Interviewer: The target is an ANR family transcriptional regulator from Moraxella, possibly one domain of it: MNNITTLLELEQARQELLHAELPADIKASQAEKLGDYRTAKRLWETVAKSAEKDSLTQKYAQIRHNFCQSAVMHNYKRPELKNLEANHVKA

The starting binder is a nanobody: EVQLVESGGGVVQPGGSLRLSCVASRITVSTRPMAWYRQTPGNQRDWLATIYSAGAKTYADSVKGRFTVSRDNAKNTVYLQMNSLRPEDTALYYCRDLKYGYWGQGTLVTVSS

Modelled complex:
Amino acid sequence: MNNITTLLELEQARQELLHAELPADIKASQAEKLGDYRTAKRLWETVAKSAEKDSLTQKYAQIRHNFCQSAVMHNYKRPELKNLEANHVKA
Amino acid sequence: EVQLVESGGGVVQPGGSLRLSCVASRITVSTRPMAWYRQTPGNQRDWLATIYSAGAKTYADSVKGRFTVSRDNAKNTVYLQMNSLRPEDTALYYCRDLKYGYWGQGTLVTVSS
Repeated sequence: MNNITTLLELEQARQELLHAELPADIKASQAEKLGDYRTAKRLWETVAKSAEKDSLTQKYAQIRHNFCQSAVMHNYKRPELKNLEANHVKA
Repeated sequence: EVQLVESGGGVVQPGGSLRLSCVASRITVSTRPMAWYRQTPGNQRDWLATIYSAGAKTYADSVKGRFTVSRDNAKNTVYLQMNSLRPEDTALYYCRDLKYGYWGQGTLVTVSS
């Protein structure tokens, strides 16, 4: 029951993020924080492609893209998602 | 027309706390993601926190563990509780509707050293 509710809340947040009035780099960062690494990977790729060549923005976006790609390939789950199942009883 | 009105800013000592409020009109805060940003002179506005319609929350690393976003749907108000304030938190704080991109006019927080 609680795990399903928490997952539905996270899925609703992901949908709202996709339609939000935000730059792609901010969407990518927030998708990462929500654990949507597939979406974050694609958004970081877009940020890296549109940034000035060799800029700090481009380098950062490439680093985050690579992290998200690894997270997708290894089916990484954020500790917060795992801990929501364990920590529901707390206030 | 949509209005977002921030309040609760002021002068506070390092280590202190403040609670900011953002009262919305003509939009309902519980049906869209709402966010807090801050801006120092000469810099872009920095995202701090988002609360999504179903209650999920995200935070920038610089404020995680010190700031908490929340809302009161009956008052159509979003809050930012700021604890353990530091001089670098001195800024103009904005609330924002992320569905349509509306901004408030901001409330000033000064953390004096």

How does it sit?

Designer: All structures and binding outcomes here are computed, not measured. Numbering runs sequentially along each chain, without an antibody scheme. The binder's CDR2 loop lies against a helical surface, with Tyr52 touching target Ala13, Leu17 and Leu34. Binder Thr50 and Tyr52 hydrogen-bond to target Gln30, and binder Ser53 to target Glu16. In CDR3, Arg96 and Leu98 hold the backbone of Glu21 in a target loop. From the framework, Trp47 and Asp61 meet target Lys33.

Interviewer: Binder Gly101, in CDR3, grazes target Glu21. True or false: changing glycine 101 to lysine alters binding very little.

Designer: True, as predicted. Lysine also only grazes Glu21, forming no salt bridge, while binder Trp47 gains contact with target Ile26. The starting design remains the parent, the best so far, on which replacements are made.

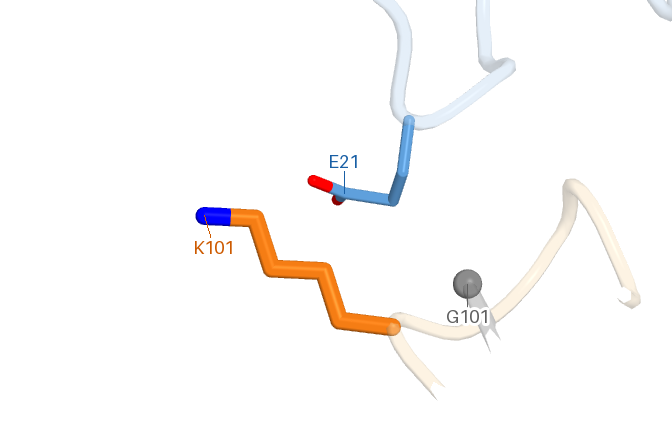
Glycine 101 to lysine beside target Glu21, with the old residue gray, the new one orange and the target's residues blue. In every panel, a dashed line is a polar contact in that particular model; the text goes by what most predictions agree on, which may be fewer bonds.

Interviewer: Binder Thr58, in CDR2, rests against target Lys33 and Leu34. Does the threonine 58 to methionine variant show enhanced affinity?

Designer: Yes, predicted affinity is enhanced, and this becomes the parent. Methionine touches target Met1, Gln30 and Leu34, and nearby contacts rearrange, with binder Ala56 meeting target Ile4. A longer, nonpolar side chain probably covers this patch better.

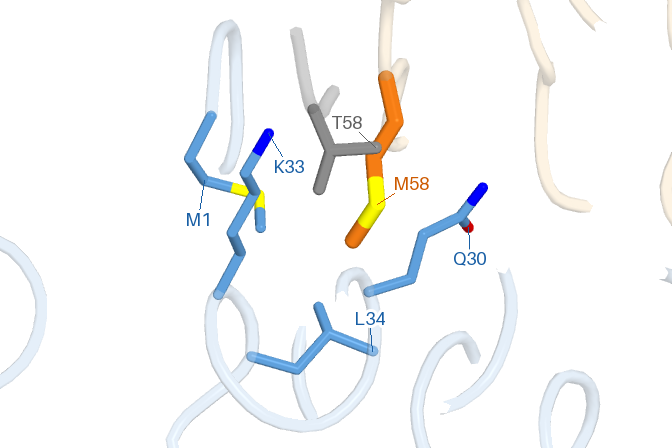
Threonine 58 to methionine, with target Met1, Gln30, Lys33 and Leu34.

Interviewer: Back at the binder glycine skimming target Glu21, would you expect glycine 101 to serine to loosen the hold?

Designer: Yes, the modelled hold loosens. Serine settles against Glu21, and binder Leu98 reaches target Ala20, but those added contacts don't explain the loss.

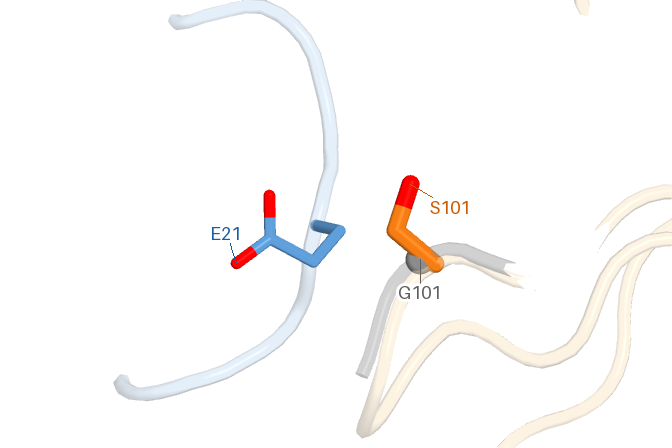
Glycine 101 to serine, with target Glu21.

Interviewer: Binder Gly55, in CDR2, just brushes target Asn3. True or false: glycine 55 to serine changes binding very little.

Designer: False; predicted binding deteriorates sharply, and no reliable pose emerges. The loop may need a backbone shape that glycine allows, or lack room for a side chain.

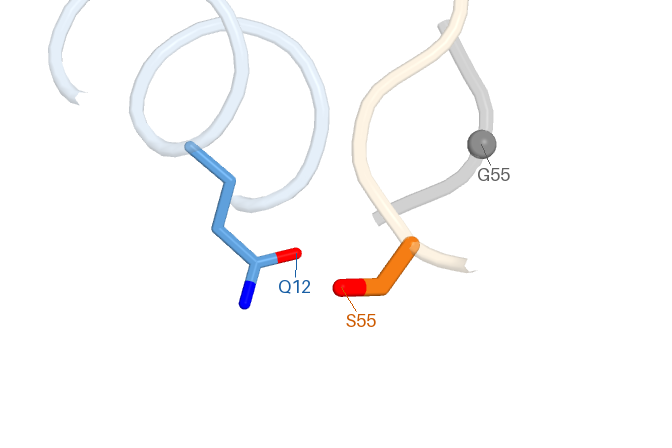
Glycine 55 to serine, with target Gln12.

Interviewer: Binder Pro33, in CDR1, lies against target Glu16. Does proline 33 to lysine enhance affinity over the parent?

Designer: No, computed affinity is greatly diminished, and the binder can't be placed with confidence. Although lysine complements glutamate's charge, the site may need proline's compact, rigid ring.

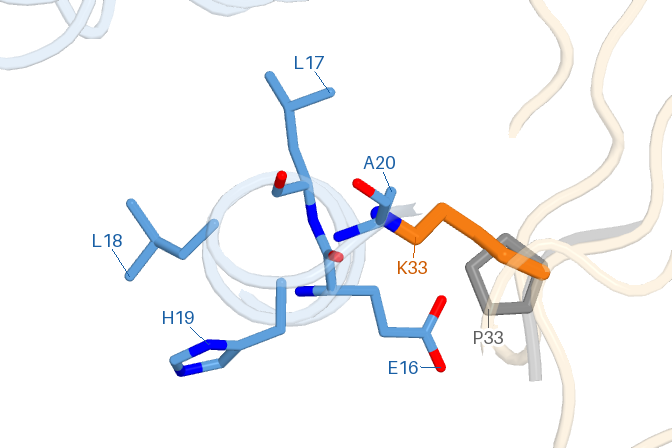
Proline 33 to lysine, laid onto the parent's pose, with target Glu16 through Ala20.

Interviewer: Binder Ser53, in CDR2, hydrogen-bonds to target Gln12 and Glu16, and its backbone also bonds to Glu16. Would serine 53 to tyrosine loosen the hold?

Designer: Yes, it is predicted to loosen. Tyrosine leans on Glu16 and keeps the backbone bond, but the side-chain bonds go. The pose shifts, and binder Pro33 loses Glu16, suggesting the ring is hard to accommodate.

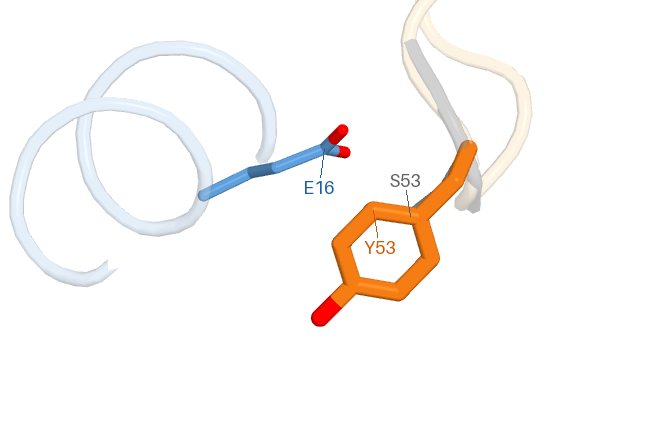
Serine 53 to tyrosine near target Glu16, with the parent laid onto the new pose.

Interviewer: Binder Lys99, in CDR3, lightly contacts target His19 and Glu21. True or false: lysine 99 to arginine changes binding very little.

Designer: True, by prediction, so the parent stays. Arginine only skims Glu21. Binder Ala56 and Arg96 lose some packing, but exchanging positive residues at the rim seems to matter little.

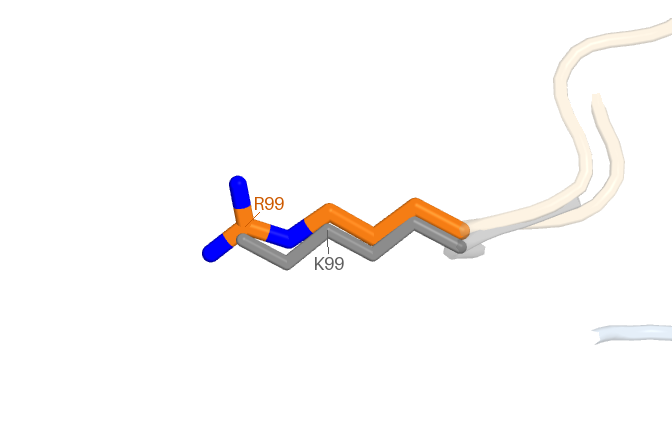
Lysine 99 to arginine, with no target residue close enough to draw.

Interviewer: Returning to the binder glycine that brushes target Asn3, does glycine 55 to glutamine enhance affinity?

Designer: No, expected affinity falls steeply, with no trustworthy pose. Small serine and longer glutamine fare alike, which points to a need for glycine itself.

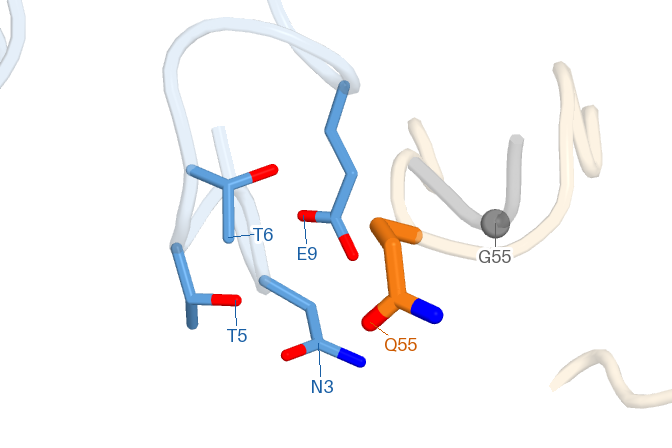
Glycine 55 to glutamine, laid onto the parent's pose, with target Asn3, Thr5, Thr6 and Glu9.

Interviewer: Would you expect serine 53 to glycine, removing the binder hydroxyl that bonds to target Gln12 and Glu16, to loosen the hold?

Designer: No, the predicted hold is about the same, and the parent keeps serine. The backbone bond to Glu16 survives, while binder Ala54 gains its own backbone bond to Glu16 and touches target Ala13. Either the hydroxyl contributes little or these contacts compensate.

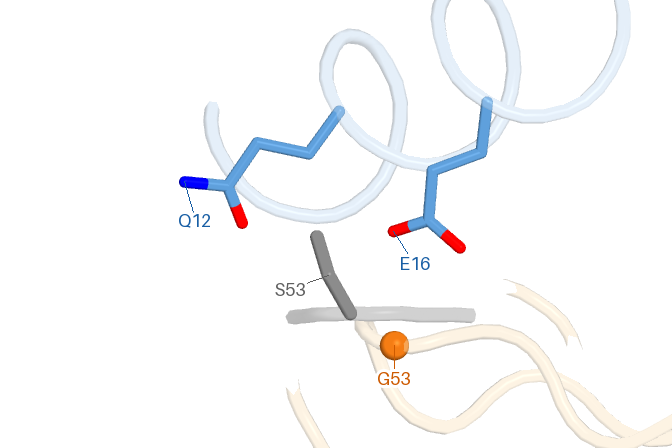
Serine 53 to glycine, with target Gln12 and Glu16.

Interviewer: Binder Tyr52 now lies across target Ala13, Glu16 and Leu17 and hydrogen-bonds to Gln30. True or false: tyrosine 52 to arginine changes binding very little.

Designer: False; computed binding deteriorates badly, leaving no dependable pose. A flexible, charged chain probably can't replace an aromatic ring on this partly nonpolar helix face.

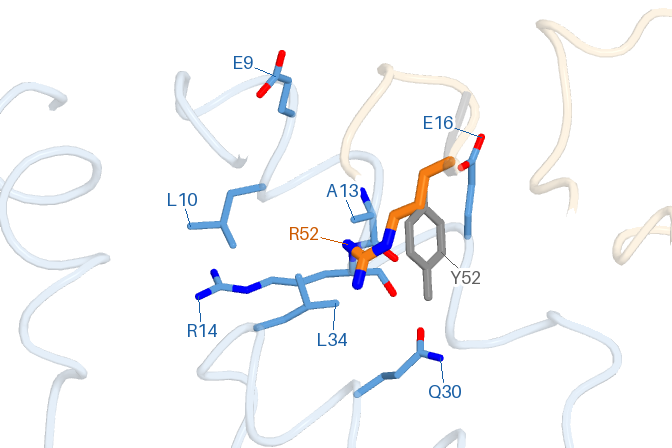
Tyrosine 52 to arginine, laid onto the parent's pose, with target residues including Ala13, Glu16, Gln30 and Leu34.

Interviewer: Does serine 53 to asparagine, at the binder position bonded to target Gln12 and Glu16, enhance affinity?

Designer: No, predicted affinity is diminished. Asparagine retains only the backbone bond to Glu16. Binder Thr50 and Ala54 gain hydrogen bonds, but Pro33 and Arg96 lose packing. Even this modest polar side chain may be too large.

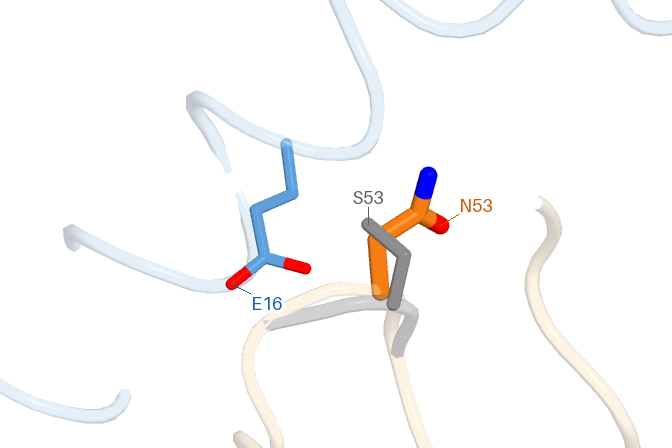
Serine 53 to asparagine near target Glu16, with the parent laid onto the new pose.

Interviewer: Binder Gly101 still scarcely reaches target Glu21. Would you expect glycine 101 to arginine to loosen the hold?

Designer: Yes, the modelled hold loosens, although arginine presses against Glu21 and forms a salt bridge. Serine also pressed there and lost ground, while lysine stayed at the edge and was tolerated. Close approach may carry a cost that the contacts don't reveal.

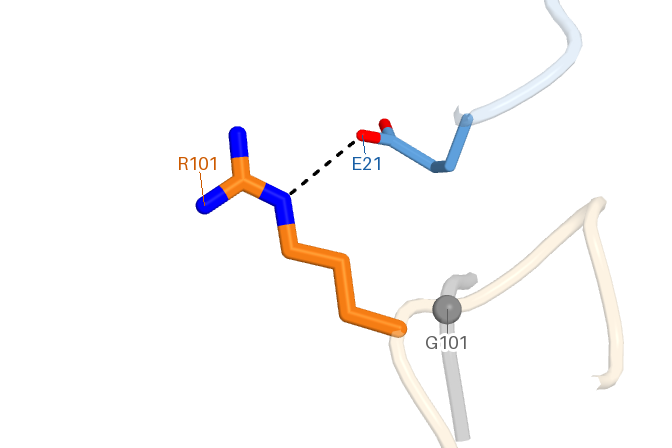
Glycine 101 to arginine, with target Glu21.

Interviewer: True or false: serine 53 to arginine, replacing the binder side chain bonded to target Gln12 and Glu16, changes binding very little.

Designer: False; binding is predicted to deteriorate. Arginine keeps the backbone bond but makes no salt bridge with Glu16, and binder Ala54 loses target Gln12. Size again seems the likely problem.

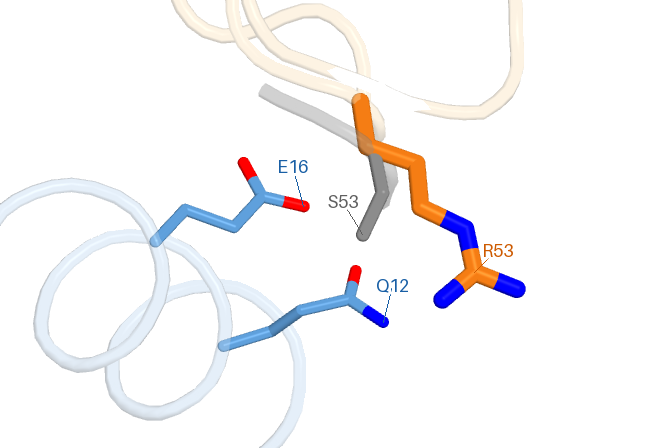
Serine 53 to arginine, with target Gln12 and Glu16.

Interviewer: That binder serine holds target Glu16 through both side chain and backbone. Does serine 53 to proline enhance affinity?

Designer: No, computed affinity is far lower, and the pose is uncertain. Proline lacks an amide hydrogen and restricts the backbone, so it plausibly breaks the bond to Glu16 that every other replacement here preserved.

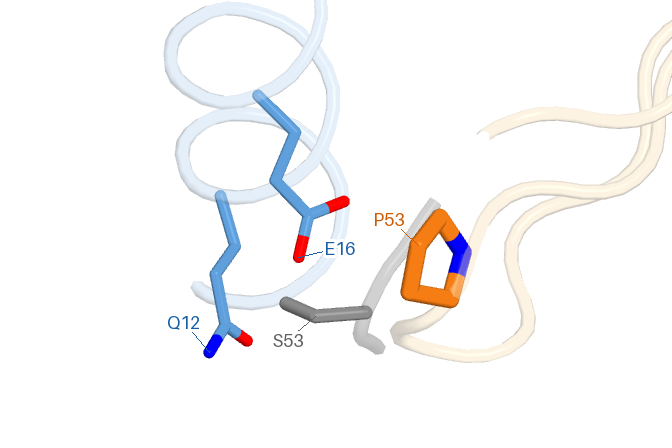
Serine 53 to proline, with target Gln12 and Glu16.

Interviewer: Binder Ala56, in CDR2, sits against target Ile4. Would you expect alanine 56 to isoleucine to loosen the hold?

Designer: No, it tightens the predicted hold, and joins Met58 in the new parent. Isoleucine lightly touches target Glu9, Leu10, Ala13 and Leu34. Binder Thr50 gains a hydrogen bond to target Gln30, while binder Ala54 loses target Gln12. Isoleucine may fill a mostly nonpolar space, though such light contacts leave that tentative.

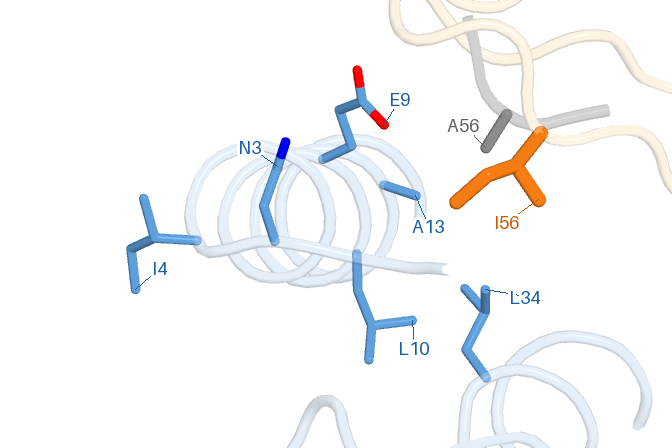
Alanine 56 to isoleucine, with target residues including Ile4, Glu9, Leu10, Ala13 and Leu34.

Interviewer: In this parent, Lys99 still grazes target His19 and Glu21. True or false: lysine 99 to arginine changes binding very little here.

Designer: True; modelled binding is comparable, and lysine stays. Arginine makes the same glancing contacts, consistent with a peripheral position.

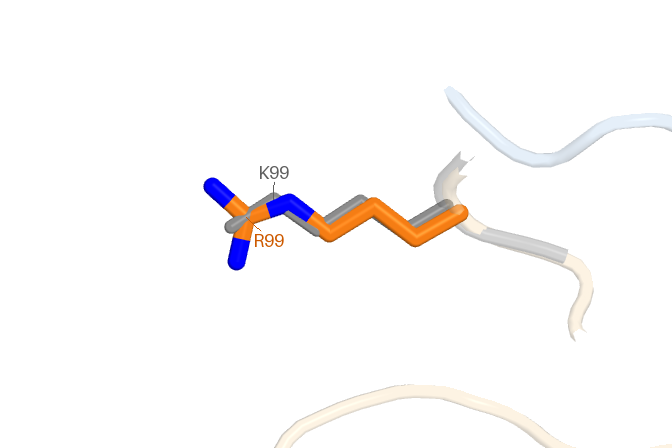
Lysine 99 to arginine, with no target residue near enough to show.

Interviewer: Binder Ala54, in CDR2, rests on target Glu9. Does the alanine 54 to threonine variant show enhanced affinity?

Designer: No, predicted affinity is diminished. Threonine touches both Glu9 and Gln12 on the target, so lost contact isn't the explanation. Its branched side chain may suit this loop poorly.

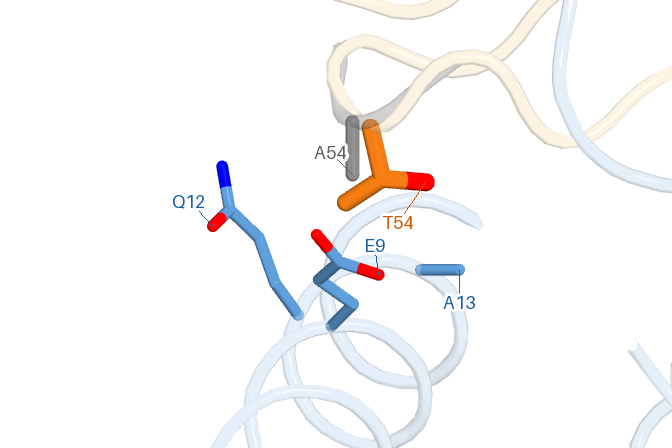
Alanine 54 to threonine, with target Glu9, Gln12 and Ala13.

Interviewer: Binder Met58 now lies against target Gln30, Lys33 and Leu34. Would methionine 58 to phenylalanine loosen the hold?

Designer: No, the computed hold tightens, and phenylalanine is kept. It touches the same residues, while binder Trp47 loses target Gln30. The contacts alone don't explain the gain, but a flat, rigid ring may fit this surface better than flexible methionine.

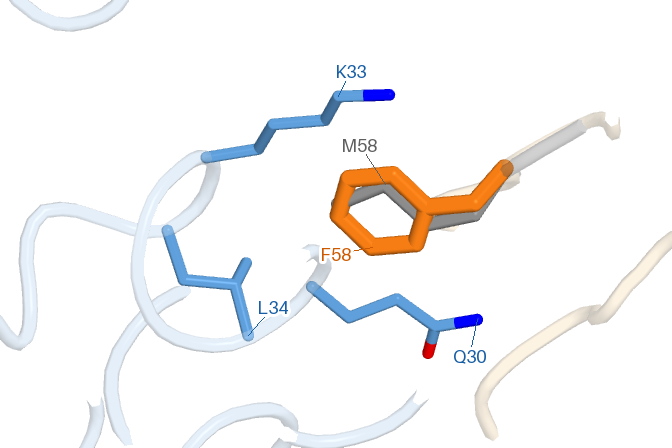
Methionine 58 to phenylalanine, with target Gln30, Lys33 and Leu34.

Interviewer: Which design is best overall?

Designer: The one carrying alanine 56 to isoleucine and threonine 58 to phenylalanine. It is predicted to bind far better than the start, with a confidently modelled interface in which binder Ile56 now nestles against target Leu10 and Leu34.

Its sequence is: EVQLVESGGGVVQPGGSLRLSCVASRITVSTRPMAWYRQTPGNQRDWLATIYSAGIKFYADSVKGRFTVSRDNAKNTVYLQMNSLRPEDTALYYCRDLKYGYWGQGTLVTVSS

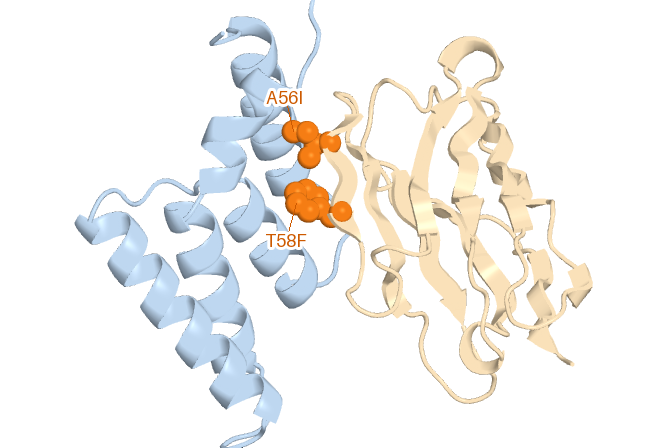
The whole final complex, with the target pale blue, the binder pale orange and the side chains that differ from the start as orange spheres.

Interviewer: What does this target want from a binder?

Designer: The predictions favor nonpolar bulk in CDR2 around target Leu34: isoleucine at binder position 56 and an aromatic ring at 58. They favor keeping binder Tyr52 across target Ala13, Glu16 and Leu17, where it joins binder Thr50 in hydrogen-bonding to target Gln30. Nearby they prefer compact binder residues: proline at 33, serine or glycine at 53 with its backbone bonded to target Glu16, alanine at 54 and glycine at 55. Binder Arg96 and Leu98 hold the backbone of target Glu21, though no variant tests them.

They give no reward for chasing the target's glutamates with positive charge at binder positions 33, 53 or 101, and they accept either lysine or arginine at 99. The replacements they disfavor most are a side chain at 55, proline at 53, lysine at 33 and arginine at 52.